The target is a PASTA domain-containing protein from Micromonosporaceae.

Target sequence: MTTTKAAAAPAKVVVPNGVGLDYQSAQDLWRAAGLHVAPATDATGAHRLPLVDANWVVVSQDLKAGTKVAADSFITATVKKYSDS

Starting antibody Fv, numbered sequentially along each chain: VH: DVQLQESGPSLVKPSQTLSLTCSVTGDSVKRRYFSWIRKFPGNRLEYMGYVSYDGDTYYNPSLKSRISITRDTSKNQYYLDLNSVTTEDTATYYCANRRLDYWGQGTLVTVSA VL: DIVLTQSPATLSVTPGNSVSLSCRASQSITKALHWYQQKSHESPRLLIKFASKLESGIPSRFSGSGSGTDFTLSINSVETEDFGMYFCQQPLLMPYTFGGGTKLEIK

Predicted complex (target, then binder):
């Protein structure tokens, strides 16, 4: 007899604050909390791609830190290089 | 490389304000978050709070009415003020960055009559 | 606050043997758990991020595992330089909190 287990409601996860972290560390934190990371936005508008994520800093995130969201929600950072003004 | 250095008095009397300075090199106080942490006798660590690059702060609720964290971006320093201290505030005080992967050497502050 | 409970409080080991240190969280923190080492007269040193990610420059004999509420730091073939205090720390919610520590000492 095969019983179908009812799908559990999606678990909620707390959005960590990645602002001020290097982009690699921020991604690691968001993933550890149960989020997916969407491609970052370049804060300068130059559409550069982070090649070494540790050289970029998170200036904002599109999910508010401290809120609860469904597990596997996507978060998008806006990032700049530490050398940008 | 980021380096953090605590400075301030090693002895403070009860009811006074404990004031410490963290000097930062290799990074910028106006661009990053910086934290204070303390370690009590008996090895209990307590996160005290941070100051952001915008000057916004977070304080541990256990300390909220007594703690102030400020910064001076021209000196690349940030500061801890802890008011109305008691002997229970005796601890080694550390400054650290946002990720807590760079720590200062720590400074022991004894609160004693 | 998220409470982190470390056990044992003290762990005696002969160099060359392997050990495991436990950290239990009062609620699920997913994989948001870091491990620090602190030797006498030194500041804490980050060993492992996010339960299992070894920090650069840390010997491979250190490893971490766990998710949710139960986490383990393992040291394969303990060396004399490994003796000292070990703390777990959660970076998920403010205030950040630390475990009470495990002292690793020579048997």

All structures and binding effects described here are computed, not measured.

## Step 1: H:p.Arg98Glu + L:p.Phe50Ile

In the binder's heavy chain (H:), H:Arg98 hydrogen-bonds to the backbone of target Asn17 and rests on Leu21; target residues carry no prefix. In the light chain (L:), L:Phe50 covers the helical residues Asp28, Leu29 and Ala32. The predicted verdict on these swaps is detrimental. No reliable pose emerges, so lost packing is only a possible cause. The starting design remains the parent, the best design so far.

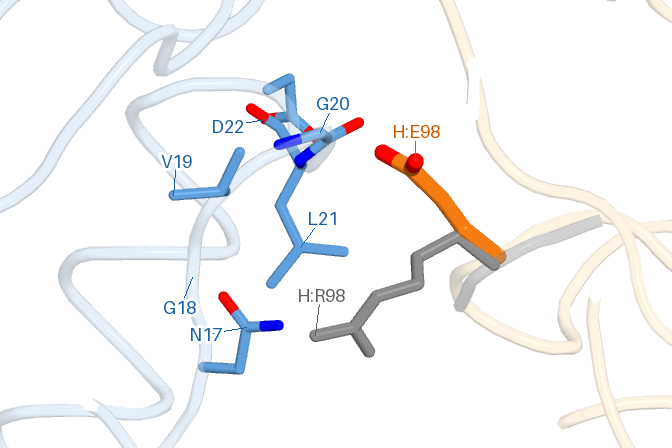
H:p.Arg98Glu on the parent's pose near Asn17, Leu21 and Asp22, with the old side chain gray, the new orange and the target blue. Only one of the repeated predictions is pictured each time, with dashes for its possible hydrogen bonds; the description keeps to bonds found in a majority of the models.

## Step 2: L:p.Lys31Ile

L:Lys31, in CDR-L1, lies against Ala32, and their backbones share a hydrogen bond. Judged against the parent, the swap diminishes predicted binding. The variant cannot be placed confidently, but a β-branched side chain may disturb that backbone pairing.

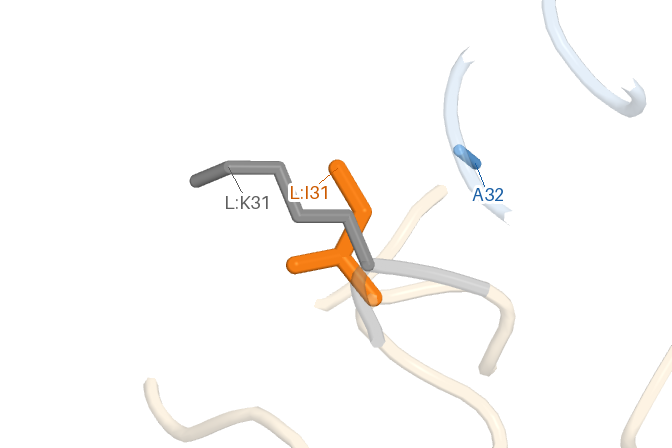
L:p.Lys31Ile beside Ala32.

## Step 3: L:p.Lys53Phe

L:Lys53, in CDR-L2, only grazes Asp28. After the swap, the binder is expected to bind more loosely. Its new contacts are uncertain, though an aromatic ring is plausibly a poor neighbour for a carboxylate.

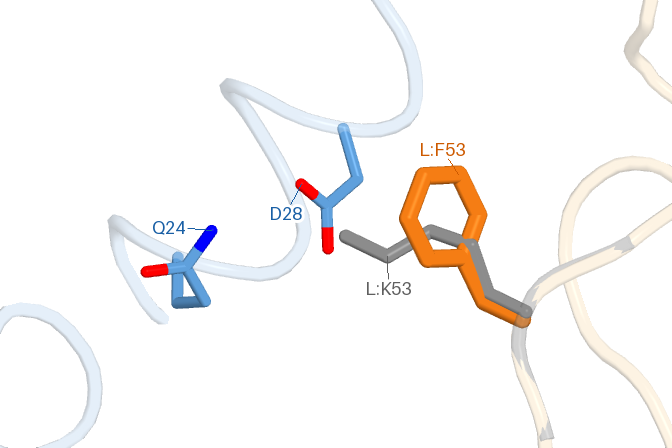
L:p.Lys53Phe on the parent's pose, near Gln24 and Asp28.

## Step 4: H:p.Tyr50Ser + L:p.Phe50Val

H:Tyr50, in CDR-H2, brushes Asn17, while L:Phe50 lies across Asp28, Leu29 and Ala32. The prediction is that these swaps leave the binder holding the target less tightly. No dependable structure shows why, and either lost ring could be responsible.

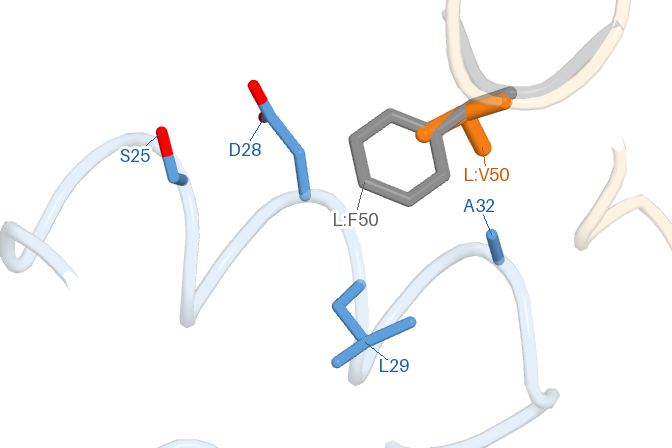
L:p.Phe50Val on the parent's pose, facing Ser25, Asp28, Leu29 and Ala32.

## Step 5: L:p.Thr30Ser + L:p.Phe50Ser

L:Thr30 hydrogen-bonds to the backbone of Ala32 and touches Ala33, beside the stretch of helix under L:Phe50. Were the binder to take on both serines, the expected result would be a loss of binding. The pose is unresolved. Serine keeps threonine's hydroxyl, but both swaps remove nonpolar surface that may help seat the light chain.

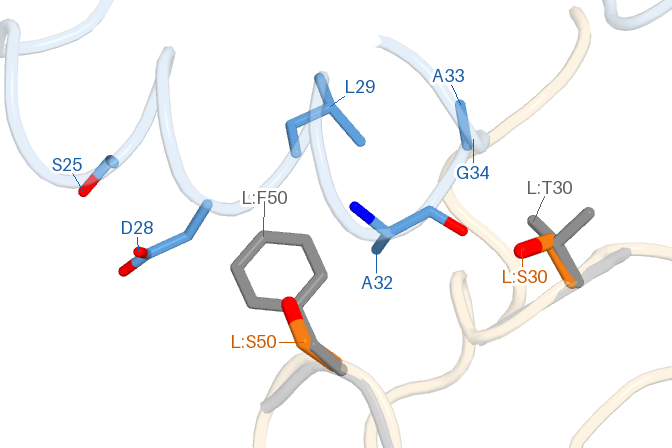
L:p.Thr30Ser + L:p.Phe50Ser on the parent's pose, along Asp28, Leu29, Ala32 and Ala33.

## Step 6: H:p.Tyr53Leu + H:p.Arg98Ser

H:Tyr53, in CDR-H2, just reaches Val59, and H:Arg98, in CDR-H3, engages Asn17 and Leu21. This pair is computed to be detrimental. No trustworthy pose results. Serine may be too short to reach Leu21, although its effect cannot be separated from the leucine's.

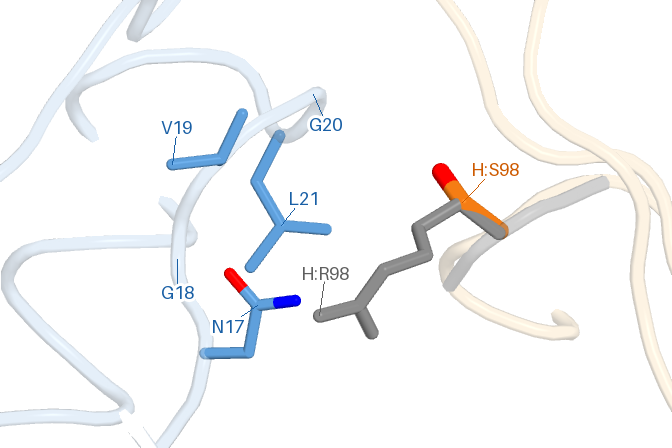
H:p.Arg98Ser on the parent's pose, beside the Asn17 to Leu21 loop.

## Step 7: H:p.Arg32Val + H:p.Tyr33Leu + L:p.Leu92Tyr

In CDR-H1, H:Arg32 leans on Tyr82 and hydrogen-bonds to it, and H:Tyr33 covers Val19 and Gly20. In CDR-L3, L:Leu92 meets Pro16. Relative to the parent, the combination confers weaker predicted binding. With several patches altered and no settled pose, the cause stays open.

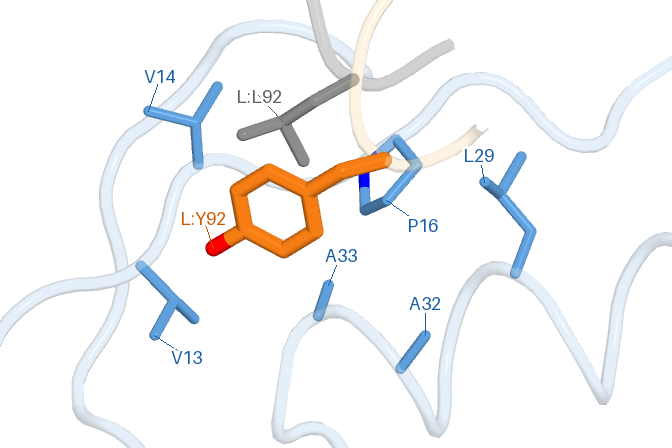
L:p.Leu92Tyr near Val14, Pro16, Leu29 and Ala33.

## Step 8: H:p.Arg98Glu

Glutamate now comes alone, replacing the arginine that contacts Asn17 and Leu21. After this swap, the modelled binder likely binds more loosely. Its placement is uncertain, but glutamate cannot donate a hydrogen bond to a backbone carbonyl, offers Leu21 little nonpolar surface and may be repelled by nearby Asp22.

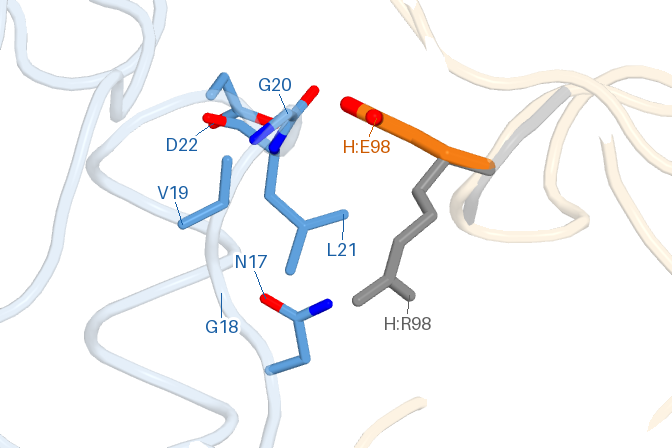
H:p.Arg98Glu on the parent's pose, beside Asn17 through Asp22.

## Step 9: L:p.Leu93Ile

L:Leu93, in CDR-L3, rests against the strand residue Val14. Isoleucine is predicted to leave the binder less tightly bound. No reliable contacts can be read. Since the two residues are isomers, side-chain shape or backbone preference probably matters here beyond hydrophobicity.

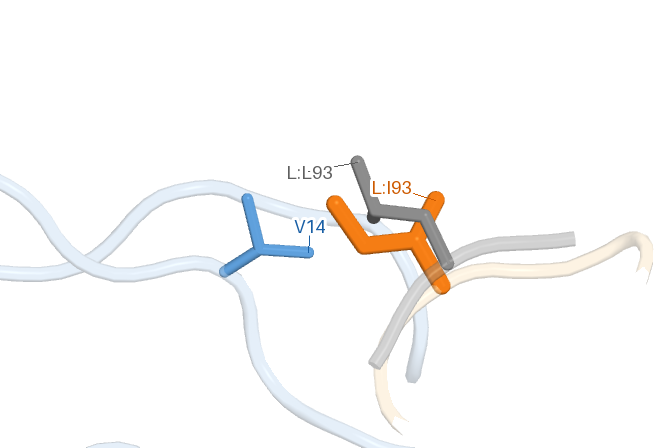
L:p.Leu93Ile beside Val14.

## Step 10: H:p.Asp101Ala

H:Asp101, in CDR-H3, has no lasting contact with the target. Were the binder to adopt alanine here, the predicted result would be improved binding, and this variant becomes the parent. Alanine makes no steady contact either, and H:Arg32 loses its hydrogen bond to Tyr82, so the contacts do not explain the gain. An indirect effect on loop shape or charge is possible.

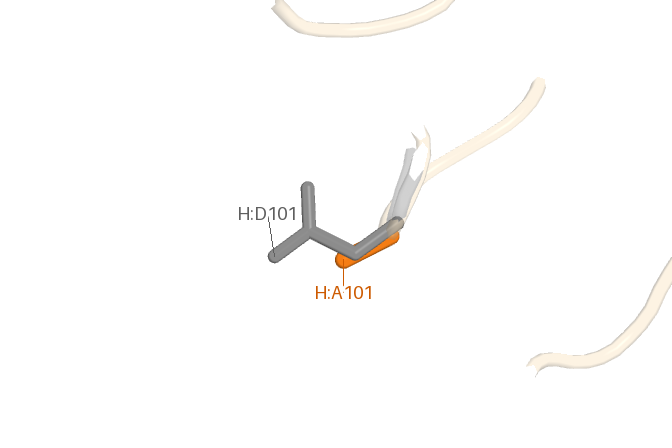
H:p.Asp101Ala, with no target residue near enough to draw.

## Step 11: H:p.Arg31Ile + L:p.Lys53Thr

In the new parent, H:Arg31 skims Tyr82 and L:Lys53 forms a salt bridge with Asp28. The computed verdict is strongly detrimental. The variant has no convincing pose. Threonine cannot keep the salt bridge, which may contribute, but the missing arginine could matter too.

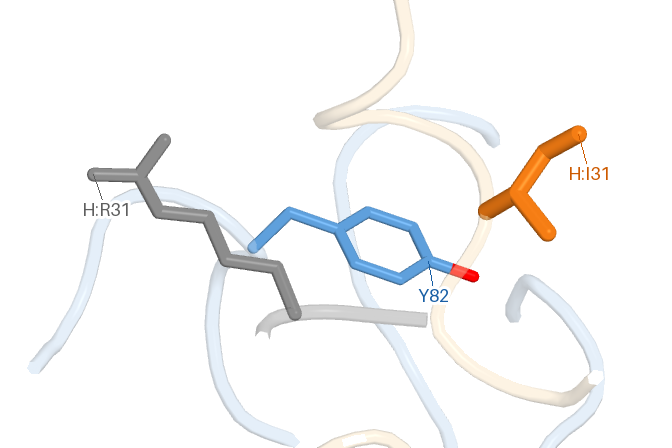
H:p.Arg31Ile on the parent's pose, beside Tyr82.

## Step 12: H:p.Arg31Phe + L:p.Phe50Ile

H:Arg31 lies at the edge of Tyr82, and L:Phe50 still covers Asp28, Leu29 and Ala32. Judged against the parent, these swaps greatly diminish predicted binding. The new contacts are unknown. Every smaller replacement for L:Phe50 has accompanied a loss, suggesting that the helix prefers a broad ring, but none has been tested alone.

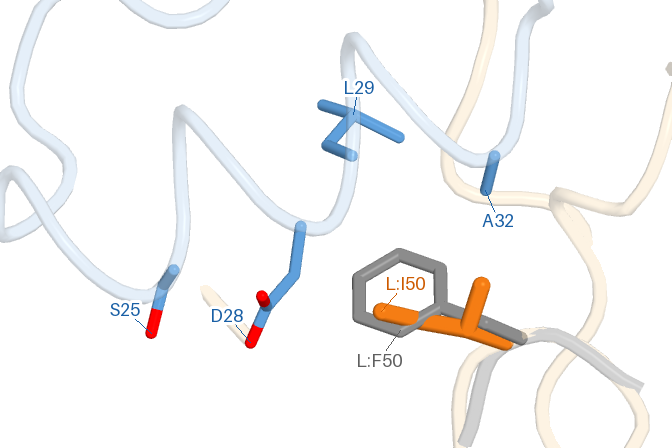
L:p.Phe50Ile on the parent's pose, facing Ser25, Asp28, Leu29 and Ala32.

## Step 13: H:p.Tyr33Trp + L:p.Leu92Asp

H:Tyr33 sits over Val19 and Gly20, while L:Leu92 now nestles among Val14, Pro16 and Ala33. After these swaps, the binder is expected to bind far more loosely. No firm pose is found. Burying aspartate in a nonpolar patch would probably be costly, and tryptophan may also crowd its site.

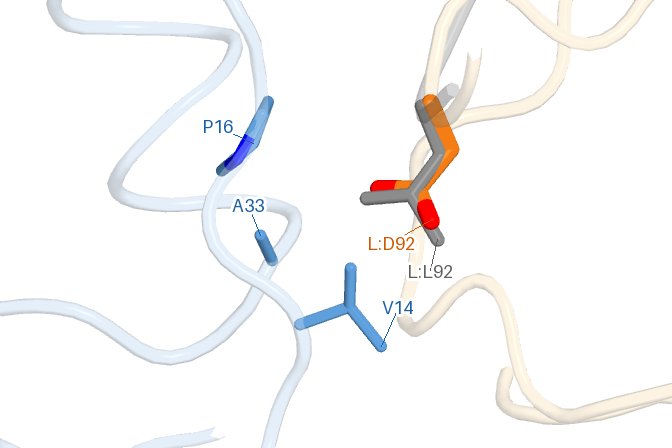
L:p.Leu92Asp on the parent's pose, among Val14, Pro16 and Ala33.

## Step 14: H:p.Arg98Phe + L:p.Thr30Tyr

H:Arg98 hydrogen-bonds to the backbones of Asn17 and Val19 and lies along Gly20 and Leu21. L:Thr30 bonds to the Ala32 backbone and touches Ala33. The pair is predicted to leave the binder holding the target more tightly, and both swaps are carried forward.

H:Phe98 keeps the packing against Gly20 and Leu21 without the hydrogen bonds. L:Tyr30 contacts Val13 and Ala33 and hydrogen-bonds to the Val14 backbone. Elsewhere, L:Leu92 trades its Val14 contact for a backbone-to-backbone hydrogen bond with Asn17, and L:Leu93 reaches Gly66. H:Tyr33 loses its packing with Val19, as does L:Pro91 with Leu29.

Considered alongside glutamate and serine, phenylalanine suggests that H:98 needs packing surface more than positive charge. The longer reach of L:Tyr30 could equally account for the gain.

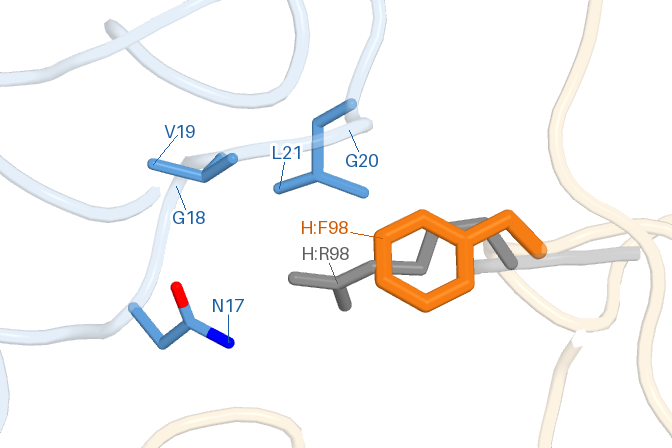
H:p.Arg98Phe against the Asn17 to Leu21 loop.

## Step 15: L:p.Lys53Arg

In this parent, L:Lys53 makes only glancing contact with Asp28. Were arginine to replace it, the computed result would be a loss of binding. Arginine does form a salt bridge with Asp28, so the contacts leave the loss unexplained. Positive charge alone seems insufficient here, and lysine stays.

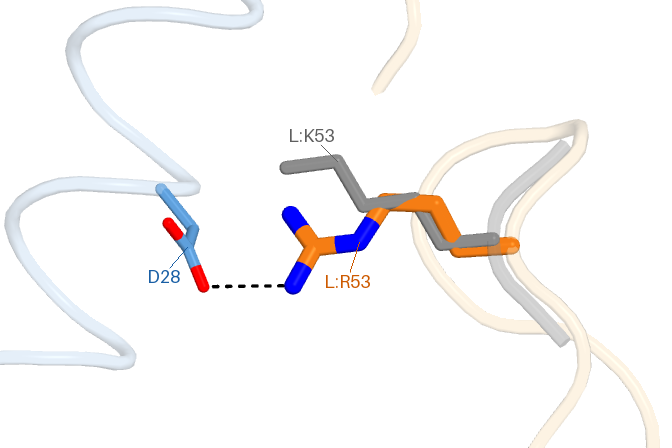
L:p.Lys53Arg beside Asp28.

## Step 16: H:p.Tyr33Phe + H:p.Tyr53Leu + L:p.Pro91Thr

H:Tyr33 rests on Gly20, H:Tyr53 lies against Val57 and Lys80, and L:Pro91 scarcely reaches Leu29. The predicted verdict is beneficial, and the variant becomes the parent.

H:Phe33 spans Val19, Gly20 and Val57. H:Leu53 only brushes Val57, Val59 and Lys80, and L:Thr91 lightly touches Asn17 and Leu29. Around them, H:Asp54 gains a salt bridge with Lys80, H:Arg31 meets Ser85 and H:Phe98 extends to Val19. Meanwhile, L:Tyr30 leaves Val13, and L:Lys31 loses its packing and hydrogen bond with Ala32.

Without its hydroxyl, the ring at H:33 may settle better between the valines, and a smaller H:53 may open access to Lys80. No single swap can be credited.

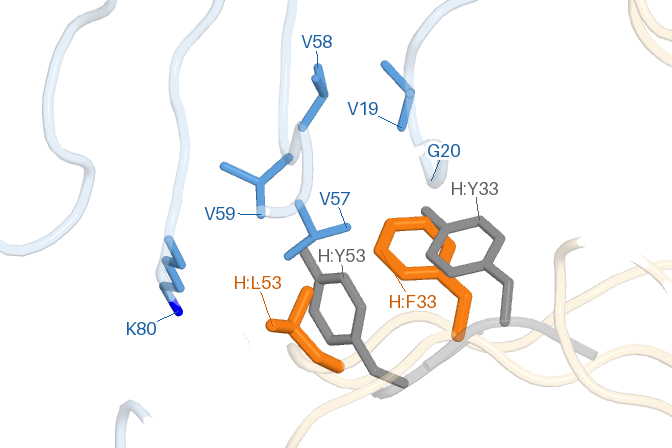
H:p.Tyr33Phe + H:p.Tyr53Leu near Val19, Gly20, Val57, Val59 and Lys80.

## Step 17: H:p.Arg99Gln + L:p.Thr91Pro

H:Arg99, which engages Leu21, Asp22 and Ser25 in the starting design, has no steady contact in this parent. L:Thr91 grazes Asn17 and Leu29. Compared with the parent, the pair confers diminished predicted binding and is not kept.

H:Gln99 rests on Leu21, and L:Pro91 makes the same faint contacts as threonine. H:Arg31 shifts from Ser85 to Tyr82, and Leu29 gains L:Phe50 as a partner while losing L:Ala32. These exchanges give no clear reason for the loss.

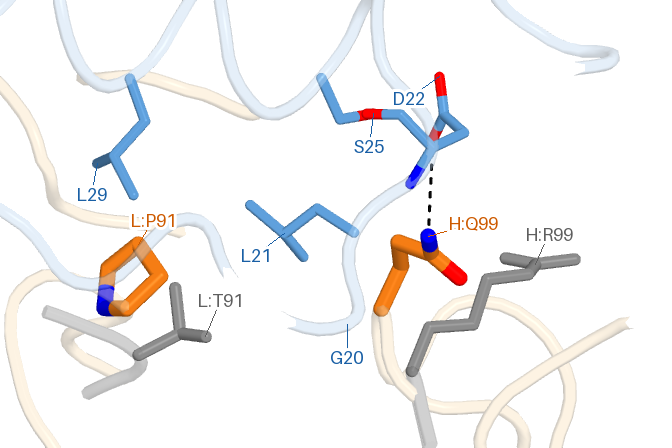
H:p.Arg99Gln + L:p.Thr91Pro near Leu21, Asp22, Ser25 and Leu29.

## The resulting design

The best design comes from step 16 and is predicted to bind far better than the start, with a confidently modelled interface. It carries H:p.Tyr33Phe + H:p.Tyr53Leu + H:p.Arg98Phe + H:p.Asp101Ala + L:p.Thr30Tyr + L:p.Pro91Thr.

Final sequence: VH: DVQLQESGPSLVKPSQTLSLTCSVTGDSVKRRFFSWIRKFPGNRLEYMGYVSLDGDTYYNPSLKSRISITRDTSKNQYYLDLNSVTTEDTATYYCANFRLAYWGQGTLVTVSA VL: DIVLTQSPATLSVTPGNSVSLSCRASQSIYKALHWYQQKSHESPRLLIKFASKLESGIPSRFSGSGSGTDFTLSINSVETEDFGMYFCQQTLLMPYTFGGGTKLEIK

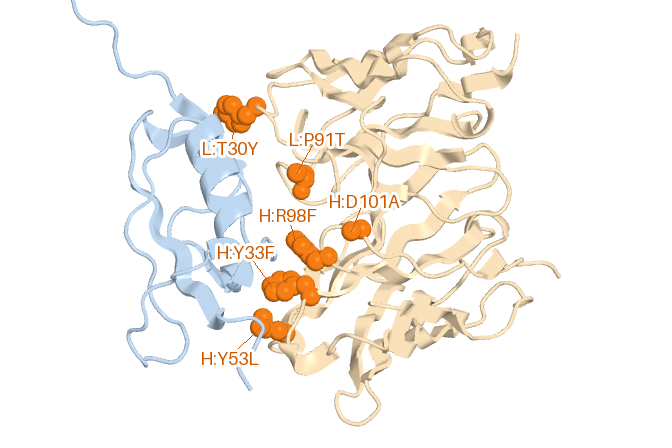
The final complex, with the target pale blue, the binder pale orange and side chains that differ from the start as orange spheres.

## What the target wants

The predictions favor a nonpolar core, with phenylalanines at H:33 and H:98 covering Val19, Gly20, Leu21 and Val57. The light chain adds leucine at L:92 against Pro16, leucine at L:93 against Ala65 and Gly66, and L:Phe50 and L:Ala32 on the helix. Tyrosine at L:30 combines packing with a hydrogen bond to the Val14 backbone.

Around this core, the favored design pairs L:Lys53 with Asp28 and H:Asp54 with Lys80, while H:Arg31 and H:Arg32 meet the Tyr82 to Ser85 loop. Alanine is preferred to aspartate at H:101, the only gain traced to a single swap.

The predictions disfavor glutamate at H:98, isoleucine at L:31 or L:93, and phenylalanine or arginine at L:53. On the less certain evidence of combined swaps, they also argue against shrinking L:Phe50, replacing H:Arg31 or placing aspartate at L:92.